A tryptophan near the end of the target chain marks this site on D-aminoacyl-tRNA deacylase from a Gammaproteobacteria bacterium. It sits on an accessible strand beside a largely hydrophobic surface.

Target sequence: MKLLIQRVSEASVTVESKTVASISKGVLILVGFDPLDSIEDINKLTKKLLSFKIFNDDRGRVGLSILEEKAEILIVPQVTLSVNTGKGNKPSFSQAAGPQKGLKLFNLFRDHIKDSYREAEAGIFGANMSVKLVNEGPITYWFES

Starting minibinder, 63 residues: GKKLFEEYEKLLNSNPSSEEAYKIAEKFIEEIRKYKGKPIPPELARAFAELLLGKAFQLFQQQ

Folding the sequences together gives this model.
């Protein structure tokens, strides 16, 4: 399971000219699921996501977590994060979870964030999405399980 | 490093296919994985976000 995490002052997702998700200060998360990913991967990365320091404290230093900032979360499925990073292998999506498993894991990830913190805003799995964001920093992290 | 940004710049100027964009994304991910649990260098992070959210992938399009 892979996360690309971007600190934002705002972000939104549009599908067919309609805004389907929008946040203000928070994080935009592009998520990719691998074929062997499970709830264990979701639990591990959600715990890390909510606790790591990404927001500025009152002194202007990175010292606050998502939980401490009470920040919003927007999750967007991104199959490209599951491309093969192997040794001289052909570029392919054969390393991604299939569409049915990917959707299941995406919904489990939403549910686990909700159970652990608050409801995340979400893109639509399998939709042709337009994403707008203002990266604040920029500050970007890569997590993998 | 600089070779990856040159390939990315060519991609931007050529209106690439999805396959071309995925090949460069793999190279970006290989570089980014060196920074697991650390802030990604701003230039690398910006280029990768632009690639992922750009027209080349057709998955994340908004201007």
């Amino acid at each position: 399971m892979k996360l690309l995490i971007q600190r934002v002052s705002e972000a939104s997702v549009t599908v067919e000219s309609k805004t389907v998700a929008s946040i203000s200060k928070g994080v935009l998360i592009l998520v990719g699921f691998d074929p062997l990913d499970s709830i264990e991967d979701i639990n591990k990365l959600t715990k890390k996501l909510l606790s790591f320091k990404i927001f500025n404290d009152d002194r202007g230093r990175v010292g606050l977590s998502i939980l401490e900032e009470k920040a919003e979360i927007l999750i967007v499925p991104q199959v490209t994060l599951s491309v093969n990073t192997g040794k001289g292998n052909k570029p392919s999506f054969s390393q991604a979870a299939g569409p049915q498993k990917g959707l299941k894991l995406f919904n489990l990830f939403r549910d686990h964030i909700k159970d652990s913190y608050r409801e995340a805003e979400a893109g639509i799995f399998g939709a042709n999405m337009s994403v707008k964001l203002v990266n604040e920093g920029p500050i970007t992290y890569w997590f993998e399980s | 490093g600089k070779k990856l940004f040159e390939e990315y710049e060519k991609l931007l100027n050529s209106n690439p296919s999805s396959e071309e964009a995925y090949k460069i994304a793999e190279k970006f991910i290989e570089e980014i994985r060196k920074y697991k649990g650390k802030p990604i260098p701003p230039e690398l992070a910006r280029a990768f976000a632009e690639l992922l959210l750009g027209k080349a992938f057709q998955l994340f399009q908004q201007q």

Binder helix 2 covers that tryptophan, target Trp142, and the following loop hydrogen-bonds to its strand. Helix 3 lies across the target's leucines, while helix 4 reaches target Thr80. Every structure and binding outcome here comes from computation rather than experiment. Each mutant alters the best binder so far, called the baseline.

## Mutant 1: positions 46, 57 and 60

Changing Arg46 to Gln, Phe57 to Leu and Phe60 to Tyr is predicted to benefit binding relative to the start. In helix 4, Leu57 still meets target Thr80, and Tyr60 rests on target Phe93, whereas Phe60 only grazed target Gln78. Position 46 makes no lasting contact. The aromatic pairing may help, and all three changes are kept.

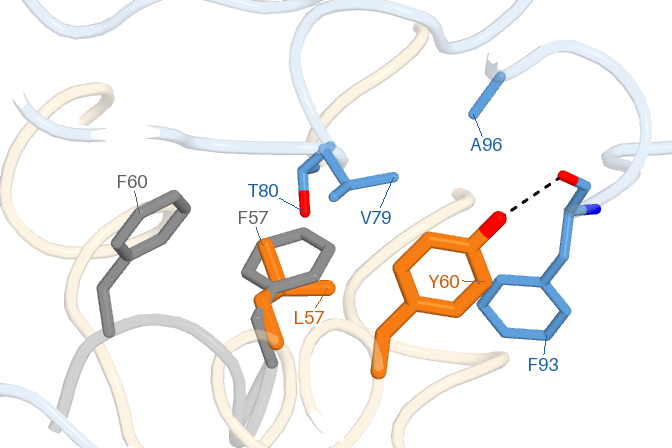
Phe60 to Tyr and Phe57 to Leu near target Thr80 and Phe93, with old side chains gray, new ones orange and target residues blue. These views use one predicted model apiece and draw its polar contacts as dashes; the text counts only contacts that most of the models share.

## Mutant 2: positions 22, 30, 39 and 59

Here Tyr22 to Phe, Glu30 to Lys, Pro39 to Leu and Leu59 to Glu raise predicted binding. Phe22 adds target Pro91 to its contacts, and Leu39 in the loop adds target Ile139. This extra nonpolar packing may outweigh the lost salt bridge between binder Lys36 and target Glu144. The mutant becomes the baseline.

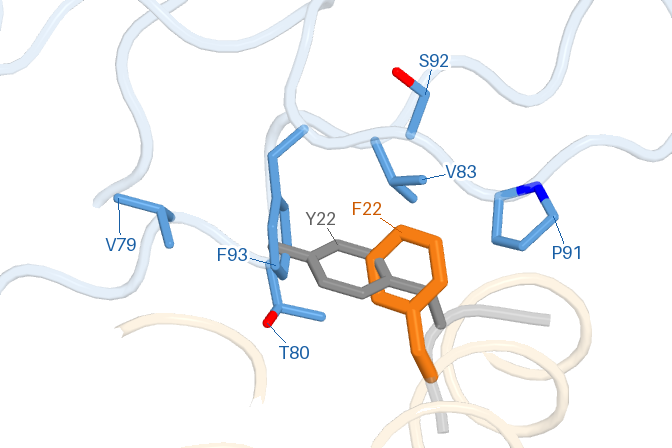
Tyr22 to Phe near target Thr80, Pro91 and Phe93.

## Mutant 3: positions 42, 53 and 62

With Pro42 to Arg, Leu53 to Phe and Gln62 to Asp, modelled binding is weaker than the baseline's. Positions 42 and 53 in helix 3 keep their partners, but binder Leu52 loses target Leu30, perhaps displaced by the neighboring ring. The baseline stands.

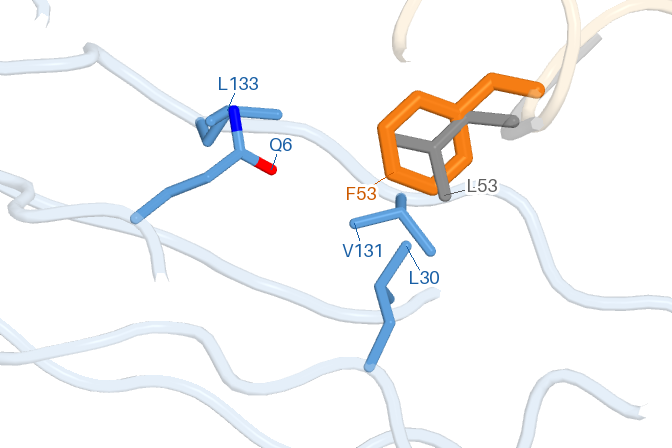
Leu53 to Phe near target Leu30 and Val131.

## Mutant 4: positions 45 and 49

The computed outcome of Ala45 to Gly and Ala49 to Val is an improvement. Ala49 only brushed target Gln6, whereas the branched valine reaches from helix 3 to target Leu4 and Leu133. Gly45 gives up most of the contact with target Thr140, so filling hydrophobic space at 49 is the likelier explanation. Both changes carry forward.

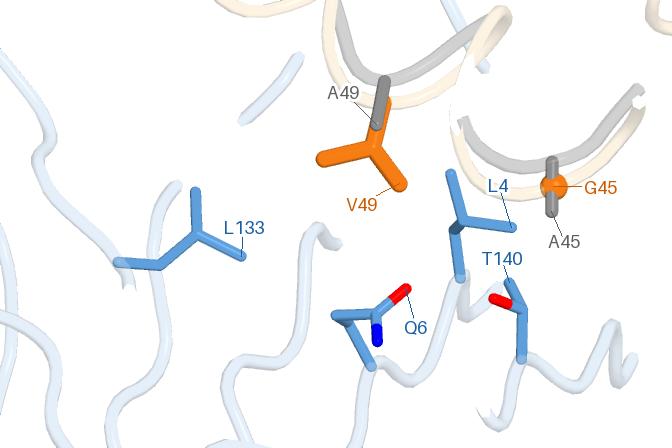
Ala49 to Val and Ala45 to Gly near target Leu4, Leu133 and Thr140.

## Mutant 5: positions 26, 39, 57 and 62

Introduced into the baseline, Glu26 to Asp, Leu39 to Val, Leu57 to Tyr and Gln62 to Asn produce a predicted loss in binding. Asp26 no longer reaches target Pro91, nor Val39 target Ile139, although Tyr57 sits more firmly on target Thr80. Binder Val49 and Leu52 also shed contacts, suggesting a generally looser fit. The changes are dropped.

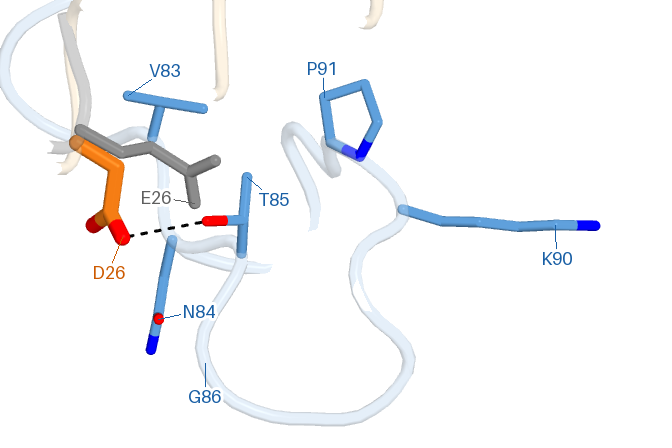
Glu26 to Asp near target Val83, Thr85 and Pro91.

## Mutant 6: positions 12, 24 and 26

Changing Leu12 to Lys, Ile24 to Leu and Glu26 to Gln is expected to favor binding. Positions 12 and 24, in helices 1 and 2, have no stable target partner, and Gln26 lets go of target Pro91. The contacts do not explain the gain, but this becomes the baseline.

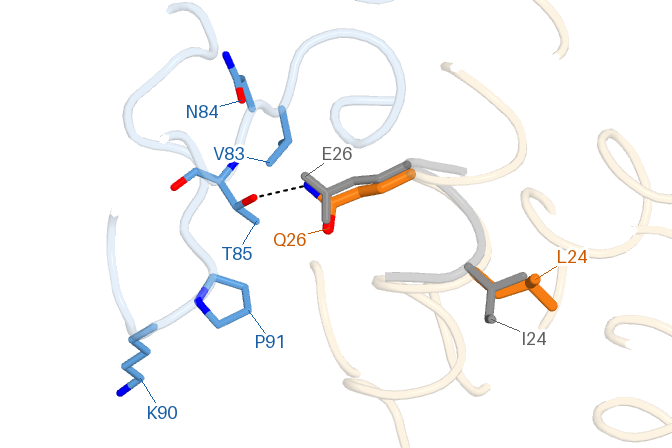
Glu26 to Gln and Ile24 to Leu, shown with target Asn84 and Pro91.

## Mutant 7: positions 48 and 49

Here Phe48 to His and Val49 to Ser lower predicted binding. His48 only skims target Leu4 and Leu81, which phenylalanine covered. Ser49 trades packing against target Leu4 and Leu133 for a hydrogen bond to target Gln6. Polar groups probably compensate poorly on this leucine-rich surface, and neither change is kept.

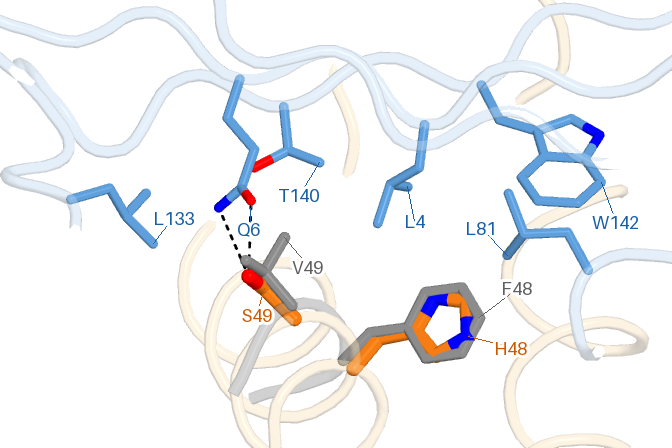
Val49 to Ser and Phe48 to His near target Leu4, Gln6 and Leu81.

## Mutant 8: positions 42 and 52

With Pro42 to Met and Leu52 to Asn, modelled binding is far weaker than the baseline's. Leu52 nestled among target Leu30, Gln78, Thr80 and Leu81, its backbone hydrogen-bonded to that glutamine. Asn52 holds none of them, and the binder shifts. Although Met42 adds target Asn135, losing a central hydrophobic anchor probably dominates. The mutant is discarded.

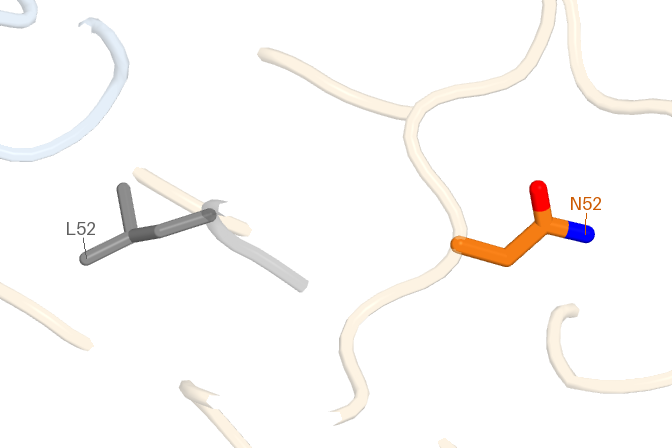
Leu52 to Asn, with no target residue close enough to draw.

## Mutant 9: positions 32 and 60

The computed outcome of Ile32 to Tyr and Tyr60 to Phe is a loss. Tyr32 adds target Leu4, and Phe60 meets target Pro91 and Phe93, while this baseline's Tyr60 lacks a firm partner. However, binder Arg33 and Ile40 both lose their packing against target Trp142, possibly crowded out by the ring at 32. The baseline stays.

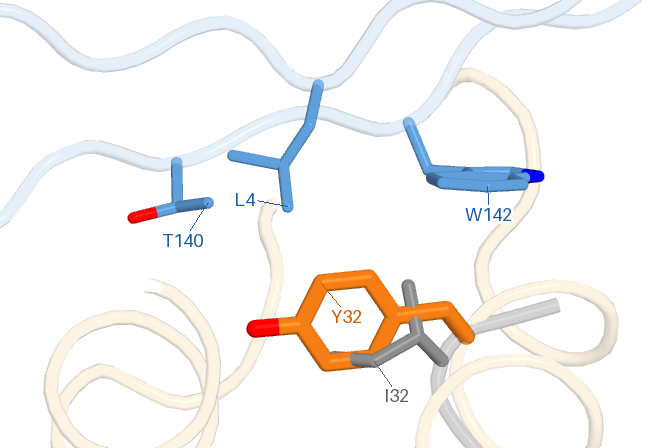
Ile32 to Tyr near target Leu4 and Trp142.

## Mutant 10: positions 33 and 39

Introduced into the baseline, Arg33 to Phe and Leu39 to Tyr produce a large predicted loss. Arg33 in helix 2 lay against target Trp142 and formed a salt bridge with target Glu144. Phenylalanine touches that glutamate but cannot pair with its charge. Tyr39 keeps its contacts and adds a hydrogen bond to the backbone of target Pro138, so suspicion falls on position 33. Both changes are dropped.

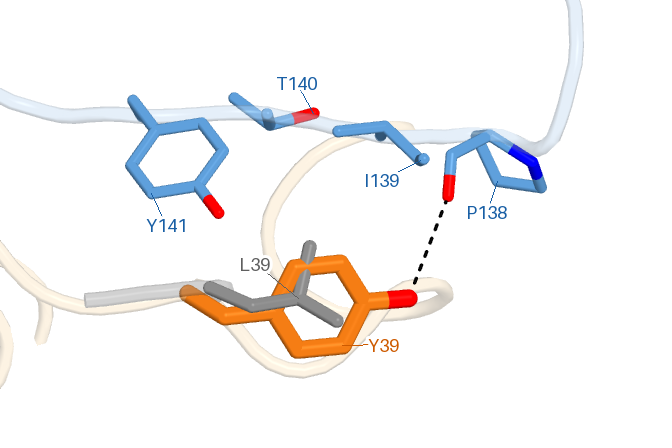
Leu39 to Tyr near target Pro138, Ile139 and Tyr141.

## Mutant 11: positions 5 and 18

Changing Phe5 to Val and Ser18 to Pro is predicted to benefit binding. Neither position engages the target before or after, yet binder Phe22 gains target Phe93 and binder Ile29 gains target Thr80. An indirect adjustment of helix 2 is possible. Both changes are kept.

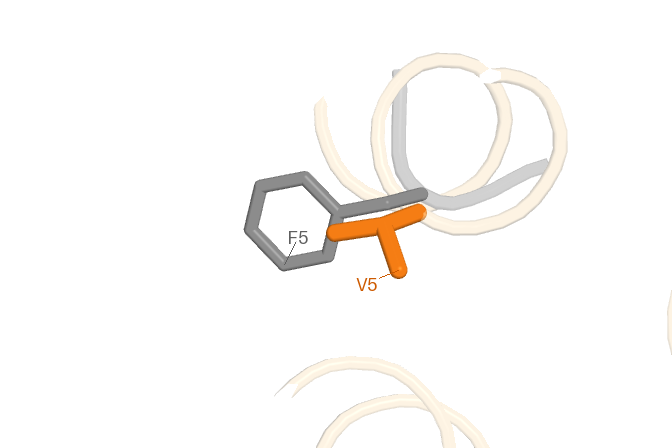
Phe5 to Val, with no target residue near enough to show.

## Mutant 12: positions 26, 37 and 40

Here Gln26 to Leu, Gly37 to Trp and Ile40 to Asn sharply lower predicted binding. Position 26 moves from target Pro91 to Thr85, and Trp37 preserves the backbone hydrogen bond to target Trp142. Asn40, however, loses isoleucine's backbone bond to target Thr140 and its packing along that strand, and the binder repositions. The loop probably needs a nonpolar anchor here. The baseline stands.

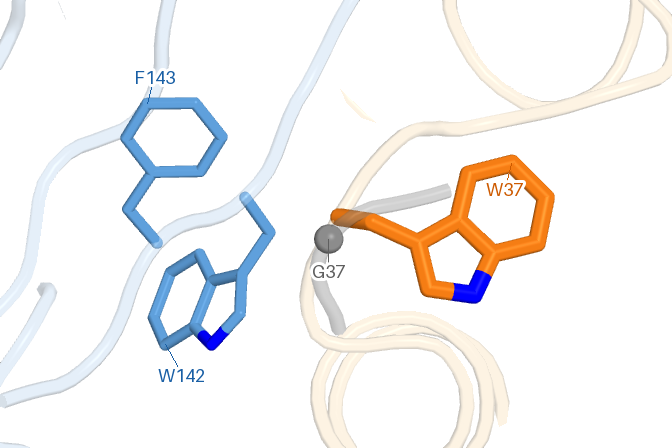
Gly37 to Trp near target Trp142 and Phe143.

## Mutant 13: positions 29, 48 and 60

With Ile29 to Phe, Phe48 to Leu and Tyr60 to His, modelled binding falls far below the baseline's. Phe29 gains target Leu81 and Trp142, but the smaller Leu48 loses that leucine and binder Arg33 loses that tryptophan. His60 also leaves target Phe93. A ring at 29 apparently cannot replace the lost packing, though no single change is isolated. None is kept.

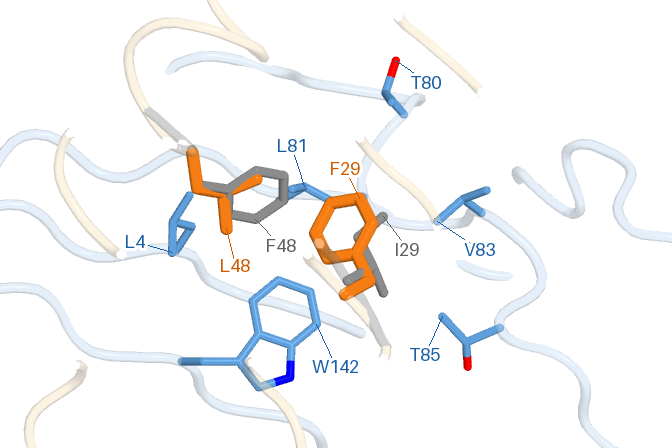
Ile29 to Phe and Phe48 to Leu near target Leu4, Leu81 and Trp142.

## Mutant 14: positions 22, 57 and 58

The computed outcome of Phe22 to Ala, Leu57 to Met and Gln58 to His is essentially no change. Ala22 loses target Thr80 but retains Pro91 and Phe93, while Met57 still meets the threonine. His58 forfeits a hydrogen bond to the backbone of target Met129. New contacts from binder Lys23 and Gln26 may compensate. The baseline is retained.

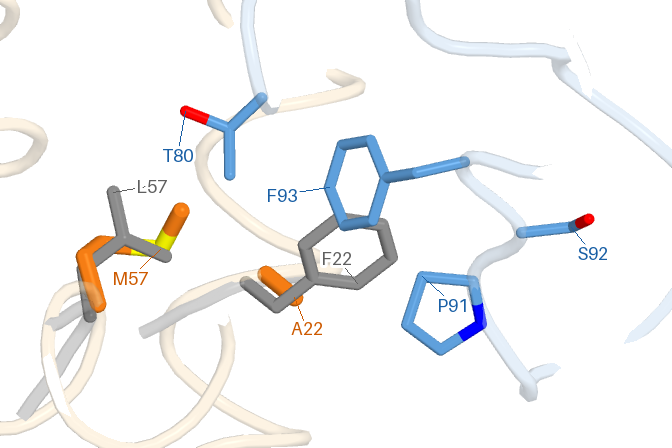
Phe22 to Ala and Leu57 to Met near target Thr80, Pro91 and Phe93.

## Mutant 15: positions 46 and 53

Introduced into the baseline, Gln46 to His and Leu53 to Tyr produce a large predicted loss. His46 leaves target Pro138. Tyr53 adds target Leu28 and Leu133, but binder Val49 loses target Leu4. As with Phe53, a ring may disturb its neighbors, and burying a hydroxyl among leucines could add to the cost. The mutant is set aside.

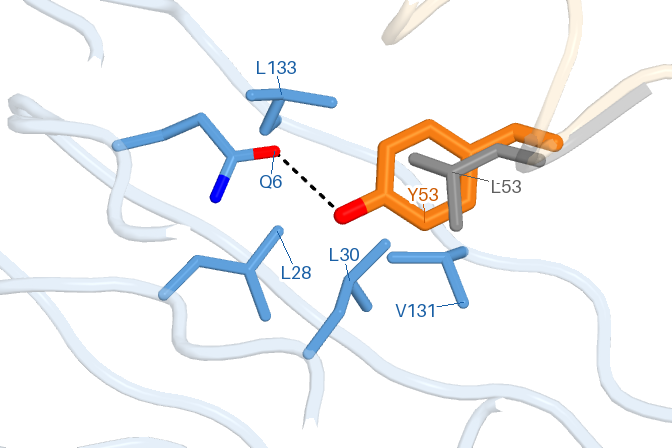
Leu53 to Tyr near target Leu28, Leu30, Val131 and Leu133.

## Mutant 16: positions 36 and 38

Changing Lys36 to Arg and Lys38 to Trp is expected to be roughly neutral for binding. In the loop, Arg36 preserves both the positive charge and the contacts with target Trp142 and Glu144. Trp38, like lysine, only grazes target Thr140 and Tyr141, so its ring probably adds little. Neither change is adopted.

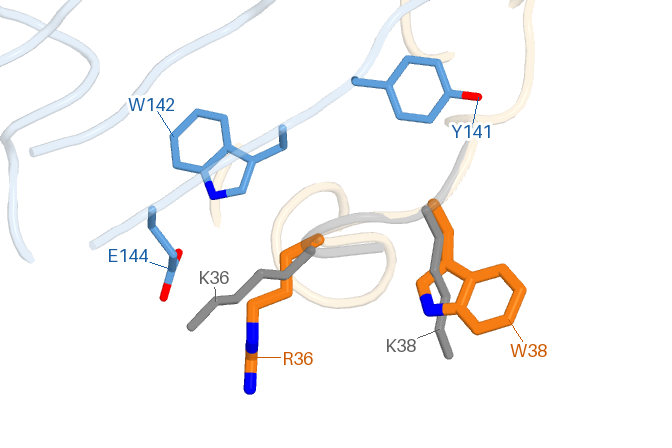
Lys36 to Arg and Lys38 to Trp near target Tyr141, Trp142 and Glu144.

## What the target favors

The best design is mutant 11, which also carries the changes from mutants 1, 2, 4 and 6. Its predicted binding is far better than the starting design's, and its interface is modelled with confidence.

Final sequence: GKKLVEEYEKLKNSNPSPEEAFKLAQKFIKEIRKYKGKLIPPELGQAFVELLLGKALQEYQQQ

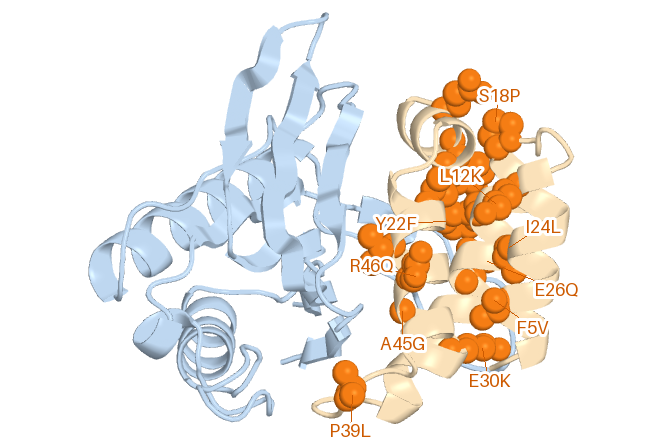
The final complex, with the target pale blue, the binder pale orange and side chains that differ from the start as orange spheres.

Because the changes come in groups, preferences at single positions remain inferences. The predictions favor a hydrophobic face on binder helix 3, with aromatic Phe48, compact Val49, and aliphatic Leu52 and Leu53 against the target's leucines. Along the target's Trp142 strand, they favor backbone hydrogen bonds from binder positions 37 and 40, nonpolar Ile32, Leu39 and Ile40, and a positive Arg33 facing target Glu144. Binder Phe22 and Tyr60 cover target Phe93, although position 22 appears tolerant, as do 36, 38, 57 and 58.

The predictions disfavor polar side chains at binder positions 40, 48, 49 and 52, loss of the charge at 33, and aromatic rings at 29, 32 or 53, even when those rings touch more of the target.